# Mutating a minibinder against a DUF1566 domain-containing protein

The target was a DUF1566 domain-containing protein.

Target sequence: MTTIPDSIHPSELPEIGQPLADGTFFARHWLNGKEYAYIDLGNSAEFTGEWGEYGQDVGGAVSYRDGASNTVAMAEAGSPIAKQALEIGAGVFIPSALELALLFSAKQAGELPGFSDRWYWSSSQYSANRAFGTGFHDGNTNDLSKTCVLRVRPVRKILILQ

Starting binder: DDDDDADADDDDDDDGISAMMKMLREFIEAYLDGPERKEFMEALPNVSNYFQLNQLWLKFLSYLRRR

Predicted complex (target, then binder):
Amino acid sequence: MTTIPDSIHPSELPEIGQPLADGTFFARHWLNGKEYAYIDLGNSAEFTGEWGEYGQDVGGAVSYRDGASNTVAMAEAGSPIAKQALEIGAGVFIPSALELALLFSAKQAGELPGFSDRWYWSSSQYSANRAFGTGFHDGNTNDLSKTCVLRVRPVRKILILQ
Amino acid sequence: DDDDDADADDDDDDDGISAMMKMLREFIEAYLDGPERKEFMEALPNVSNYFQLNQLWLKFLSYLRRR
């Protein structure tokens, strides 16, 4: 059973594309003044679903960058994909628009396997009716109706200590 | 038989270019400074189609991943 650490020293990080915790390390990225190691949970953790209710504004899911915070807000508002992501494990979330783009970039670089050439949800809301998704064929990002059934590739992040 | 874009057909937006441009501008302002910020901010007005926008977007992500 893999234990998920609360934080990791930079010297313990593997190369991008190698195992870390319960997935594959795909990015080092700064968010809100802290640096995180991002982990792709892989194809086996993928699922599909709707972002949420058409017309329901989820005021806490407006960050284009912070998917963990967005996912909590989505689940509290009744989002089916957010509830499912949180049930996978503590610290699991739906990537924000930016975090999803980093995931796509790692896929294009040959660092991550197991993606479909289909649309994937981010946790970033555009409006009461629409949220951002990314087409994994070409990386195009667009707002889509929250009731679209798209794929979800859940991730986690681990704080990198100085 | 490819249907990878069928579910993304939302016609109330400005073709998706406007939404992606808005996000890219926010990210440029949040993560870049100096010459790199200037480079991307000067490139944005020259984008006139999805292909050009996607190329600029991927270039931005490549830079961001290597910082």

All structures and changes in binding described here were predicted by computation, and none was measured.

## The first helix and the two Arg65 residues

Round 1 combined Asp3→Glu, Met20→Tyr, Ala30→Asp and Tyr31→Leu, and predicted binding was weaker than for the template, the best design so far. The binder's Tyr31 had hydrogen-bonded to target His29 and the Trp30 backbone while lying against both residues, Arg65 and Leu98. Leucine, shorter and unable to form side-chain hydrogen bonds, kept none of this. That loss plausibly outweighed a new salt bridge from binder Asp30 to target Arg65.

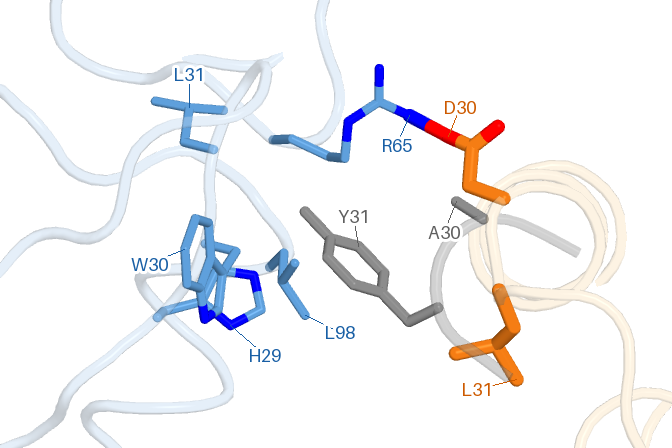
Tyr31→Leu and Ala30→Asp near target His29, Trp30, Arg65 and Leu98, with old side chains gray, new ones orange and target residues blue. Dashes in these pictures mark polar contacts in a single prediction; the description keeps to bonds found in a majority of the models.

In round 2, Asp10→Asn, Glu26→Lys, Leu61→Met and Arg65→Met were together predicted to be strongly deleterious. The model could not place this binder reliably. In the template, Asp10, Glu26 and Arg65 had formed salt bridges with target Arg130, Arg65 and Glu111, respectively. Removing or reversing those charges may have undermined the fit, although no single mutation could be blamed.

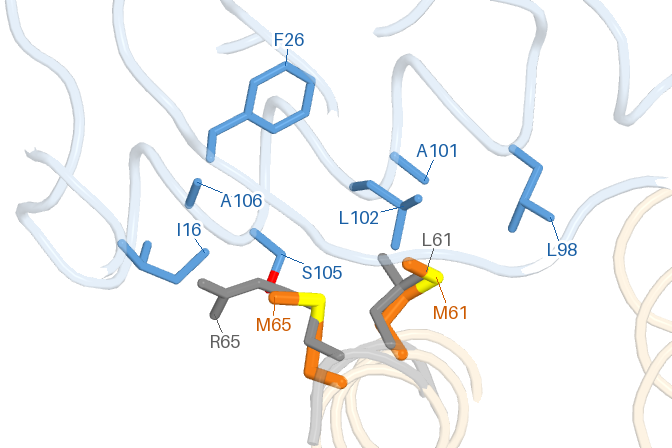
Arg65→Met and Leu61→Met beside target Ala101, Leu102, Ser105 and Ala106.

The round 3 set of Asp4→Ala, Asp13→Ala, Met23→Leu and Tyr31→Glu was predicted to be neutral. Binder Glu31 kept the hydrogen bond to target His29, lost Trp30 and took over the salt bridge to target Arg65 from Glu26. Leu23 extended its hydrophobic contacts to target Ala97 and Thr141, and Ala4 reached Trp119 and Leu144, while Ala13 gave up a salt bridge to Arg130. Gains and losses may have cancelled. The template was retained.

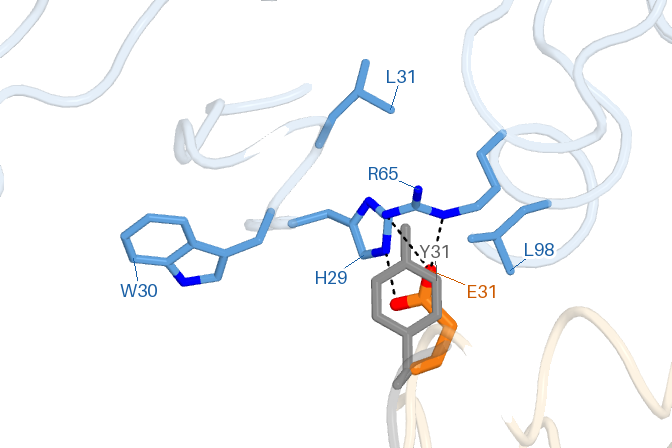
Tyr31→Glu among target His29, Trp30, Arg65 and Leu98.

Round 4 joined Tyr31→Glu to Met20→Leu, Asn54→Asp and Arg65→Asn, and the variant was far less likely to bind, by the model. No trustworthy arrangement emerged. Since Glu31 had been tolerated in round 3, suspicion fell on its companions. Asparagine at binder position 65, for example, lacked arginine's length and its charge for pairing with target Glu111.

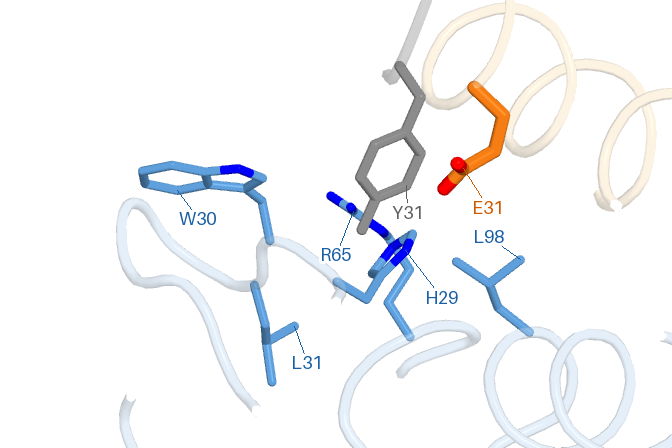
Tyr31→Glu shown with target His29, Trp30, Arg65 and Leu98.

## The target strand from Gly139 to Asp143

With Asp4→Glu, Asp7→Gly, Tyr50→Val and Asn54→Phe, round 5 underperformed in silico. Binder Phe54 covered target Asp138, Gly139 and Asn140, where asparagine had only grazed the surface, and Val50 lost tyrosine's faint contact with Asn142. Positions 4 and 7 stayed unengaged. A nonpolar ring may have suited this polar stretch poorly, covering groups to which it could offer no hydrogen bond.

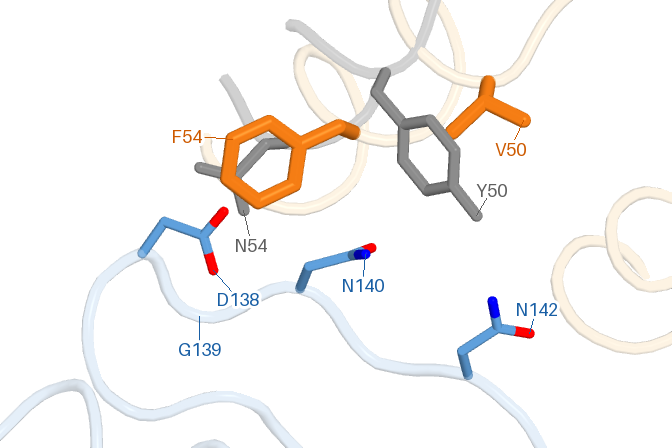
Asn54→Phe and Tyr50→Val along target Asp138, Gly139, Asn140 and Asn142.

Asp15→Glu, alone in round 6, left predicted binding essentially unchanged and was not kept. The binder's aspartate had no lasting partner, and the longer glutamate brought its negative charge near target Asp143, apparently at little cost.

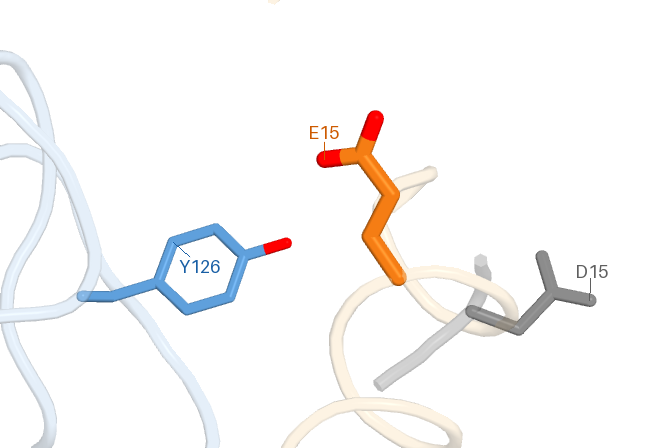
Asp15→Glu near target Tyr126, with the old binder superimposed on the new pose.

Round 7 introduced Asp7→Gly, Asp10→Thr, Gly16→Asn and Arg65→Pro, which were predicted to impair binding. The binder's position was too uncertain to assign new contacts. Its Arg65 had rested on target Ser105 and Ala106 and paired with Glu111. Proline could supply no such charge and tends to disrupt helices, making it a plausible but unproven cause.

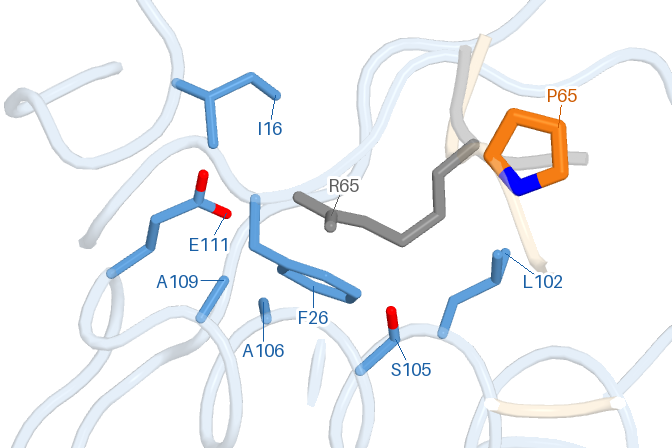
Arg65→Pro facing target Ser105, Ala106 and Glu111.

Round 8 brought Gly16→Thr, Met20→Asn, Tyr50→Gln and Trp57→Met, and predicted binding was much stronger. Where glycine had made no stable contact, binder Thr16 lay against target Asn142 and hydrogen-bonded to Asp143. Met20 had simply leaned on target Thr141 and Tyr50 had brushed Asn142, whereas Asn20 and Gln50 both hydrogen-bonded to the Thr141 backbone. Met57 gave up tryptophan's contact with target Ala101.

Side-chain amides can both donate and accept hydrogen bonds, which suits them to a strand with available backbone groups. This polar matching probably drove the gain, although the mutations were not separated. All four were carried into the new template.

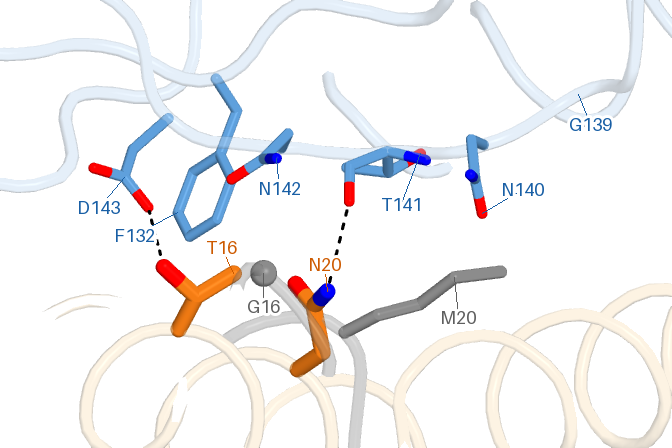
Met20→Asn and Gly16→Thr against target Thr141, Asn142 and Asp143.

## The acidic tail and the third helix

Round 9 tested Asp7→Gly by itself, with no appreciable effect on predicted binding, and the template stayed. Neither residue at this position in the binder's tail held the target. The result suggested that other mutations had caused the declines in rounds 5 and 7.

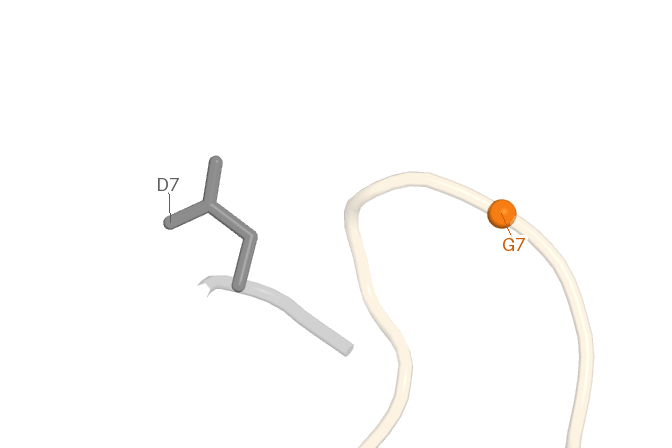
Asp7→Gly, with the old binder overlaid on the new pose and no target residue close enough to draw.

Leu61→Ile, in round 10, was predicted to be beneficial and entered the template. Both isomers sat against Ala101 and Leu102 on a target helix, but with isoleucine the binder's Arg65, a turn away, also reached Leu102. Branching closer to the backbone may have let the helices fit more snugly without altering the hydrophobic character of the site.

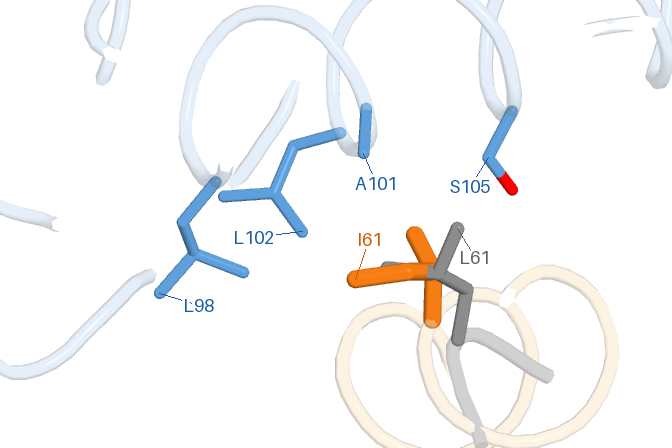
Leu61→Ile beside target Leu98, Ala101, Leu102 and Ser105.

In round 11, Asp10→Val was predicted to be neutral and was not adopted. Binder Asp10 had no persistent contact in this template, while valine settled against target Trp119, Asn142 and Leu144. Ordering a flexible tail costs entropy, which may have offset the added contact.

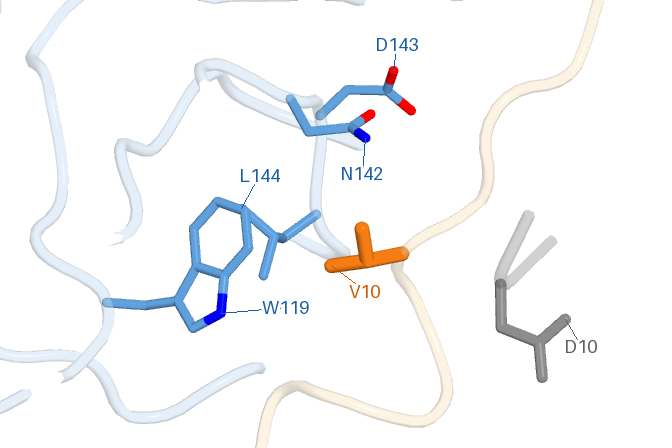
Asp10→Val near target Trp119, Asn142 and Leu144.

Ala8→Gly in round 12 made no real difference to predicted binding, so alanine remained. Neither tail residue engaged the target consistently, although binder Ala19 gained a contact with target Phe132.

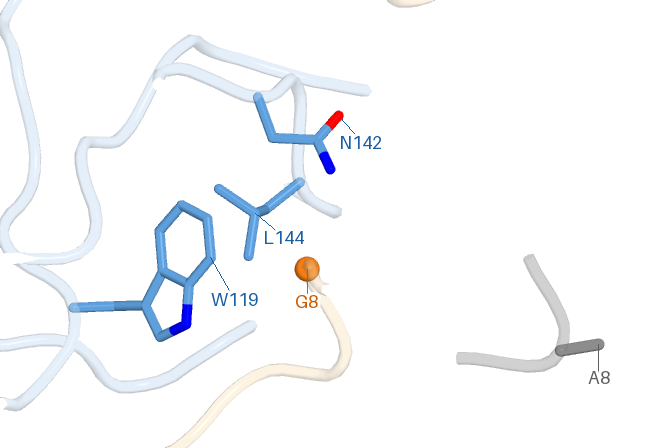
Ala8→Gly near target Trp119, Asn142 and Leu144, with the old binder aligned to the new pose.

## The helical faces and the target's aromatic residues

Round 13 combined Asp1→Tyr, Thr16→Ser, Tyr31→Glu and Leu58→Ser, and underperformed badly in silico. The binder shifted on the target. Its Ser16 lost threonine's hydrogen bond to target Asp143, Ser58 lost leucine's hydrophobic contact with Phe104, and Tyr1 merely skimmed Arg118. Glu31 made the same contacts as in the neutral round 3, so the shortened side chains at 16 and 58 were the likelier causes.

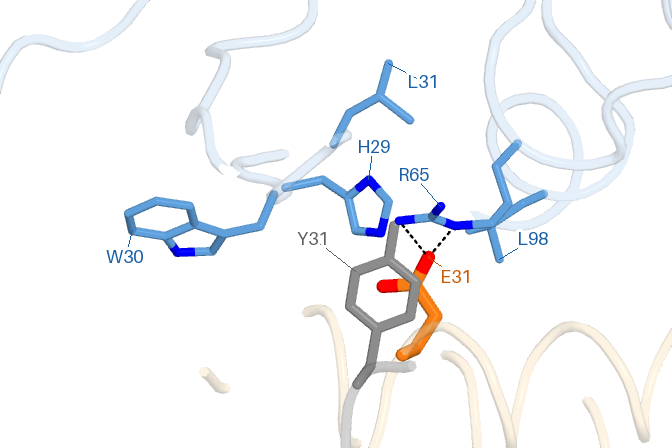
Tyr31→Glu next to target His29, Trp30, Arg65 and Leu98.

The single mutation of round 14, Ala19→Leu, was predicted to impair binding. Leucine kept alanine's contact with target Tyr126 and added Phe132, but binder Gln50 lost its hydrogen bond to the target's Thr141 backbone. Extra bulk on the first helix may have nudged the binder out of its best alignment with the strand.

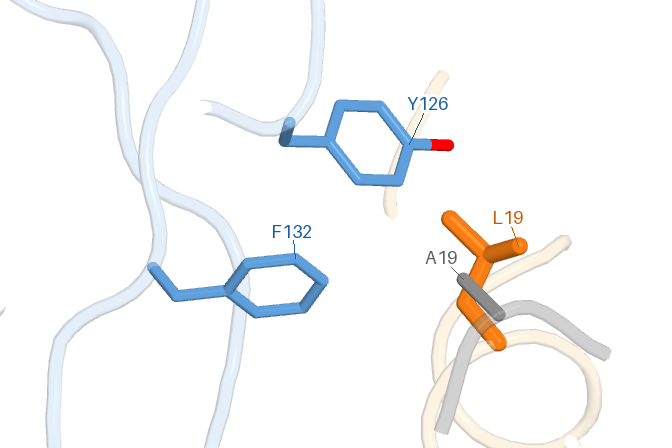
Ala19→Leu against target Tyr126 and Phe132.

For Asp5→Gly, Glu26→Tyr, Asn54→Lys and Ile61→Leu in round 15, predicted binding was far weaker. The model found no dependable binding mode. The set removed binder Glu26, which had paired with target Arg65, and Asn54, which in this template hydrogen-bonded to the target's Asp138 backbone. It also reversed round 10. These costs may have accumulated.

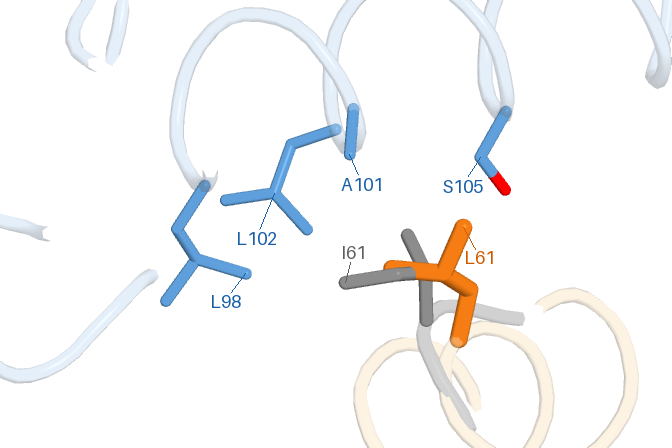
Ile61→Leu near target Leu98, Ala101, Leu102 and Ser105.

Lys22→His was predicted to be neutral in round 16 and was left out. The binder's histidine ring rested on target Tyr64, which lysine had scarcely reached, but the closer contact brought no evident return.

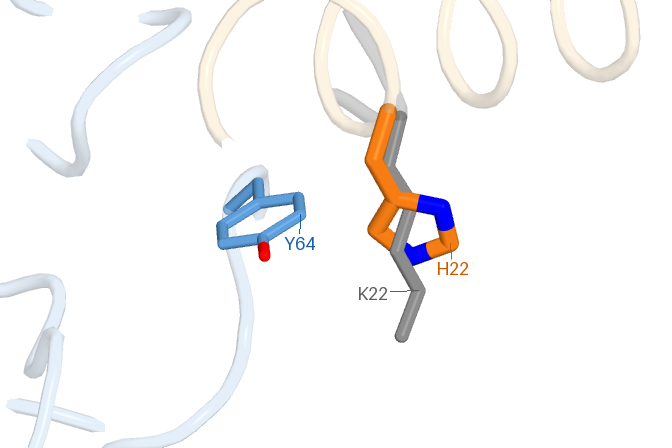
Lys22→His beside target Tyr64.

After Phe27→Met in round 17, the binder was less likely to bind, by the model. Its phenylalanine had spanned target Tyr64, Arg65 and Leu98, whereas methionine touched Ala97 and Leu98. Neighboring binder residues picked up contacts with Tyr64 and Arg65, but Glu26 lost its salt bridge. The rigid ring probably both filled this site and helped position the target's arginine.

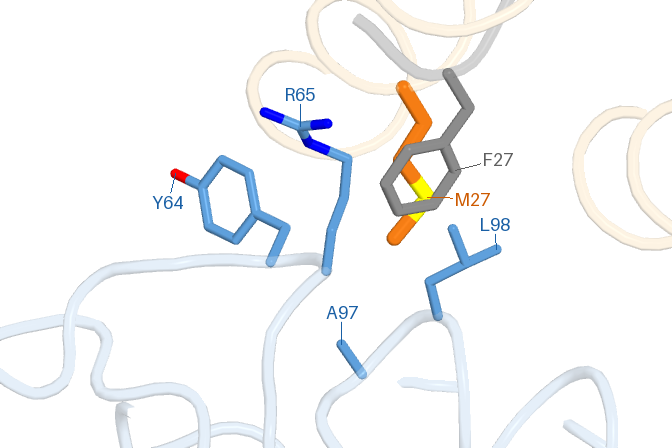
Phe27→Met among target Tyr64, Arg65, Ala97 and Leu98.

Round 18 applied Asn20→Thr, Phe27→Ser, Leu58→Val and Ile61→Met, a set predicted to be severely deleterious. Binder Thr20, Val58 and Met61 retained their target partners, but Ser27 kept only a marginal contact with Leu98. The binder moved, losing the Glu26 salt bridge and the Gln50 hydrogen bond to the target's Thr141 backbone. Given round 17, removal of the ring probably contributed.

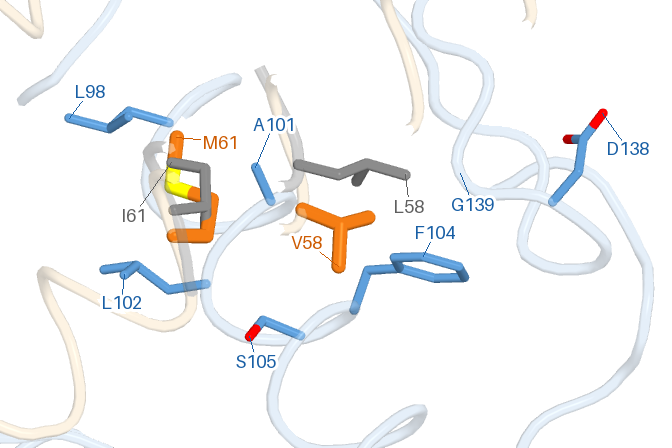
Ile61→Met and Leu58→Val near target Leu98, Ala101, Leu102 and Phe104.

## The assembled interface

The best design was the round 10 template, carrying Gly16→Thr, Met20→Asn, Tyr50→Gln, Trp57→Met and Leu61→Ile. It far outperformed the starting binder in silico, and its interface was modelled with confidence.

Final binder: DDDDDADADDDDDDDTISANMKMLREFIEAYLDGPERKEFMEALPNVSNQFQLNQLMLKFISYLRRR

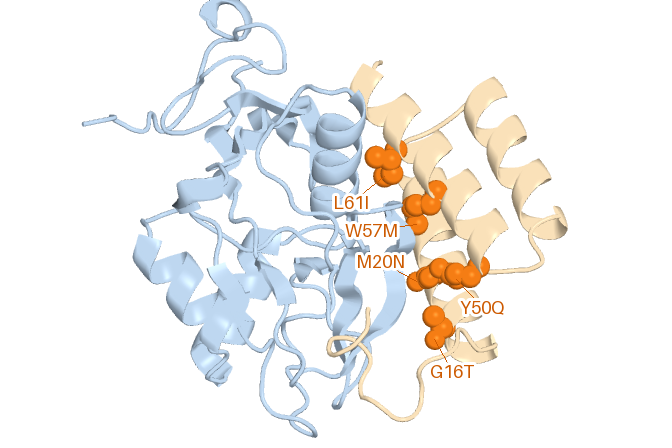
The whole final complex, with the target pale blue, the binder pale orange and side chains that differ from the start as orange spheres.

The predictions favored neutral hydrogen-bonding side chains along the target's Asp138 to Asp143 stretch: binder Thr16 for Asp143, Asn20 and Gln50 for the Thr141 backbone, and Asn54 for the Asp138 backbone. Beside these, they favored a small Ala19 against target Tyr126 and a hydrophobic residue at 23 against Tyr64, Ala97 and Phe132.

The other nonpolar contacts called for particular shapes, with an aromatic Phe27 over target Tyr64, Arg65 and Leu98, Ile61 on Ala101 and Leu102, and probably a hydrophobic residue at 58 on Phe104. Binder position 31 appeared to need a hydrogen bond to target His29, as tyrosine provided. The favored charge pairs joined binder Glu26 to target Arg65 and binder Arg65 to target Glu111, though these binder residues were only ever replaced alongside others.

The predictions argued against enlarging Ala19 or removing the ring of Phe27 and, less directly, against stripping those charges or placing a bulky nonpolar group at 54. Single mutations in the acidic tail offered no predicted gain, even when they added contacts.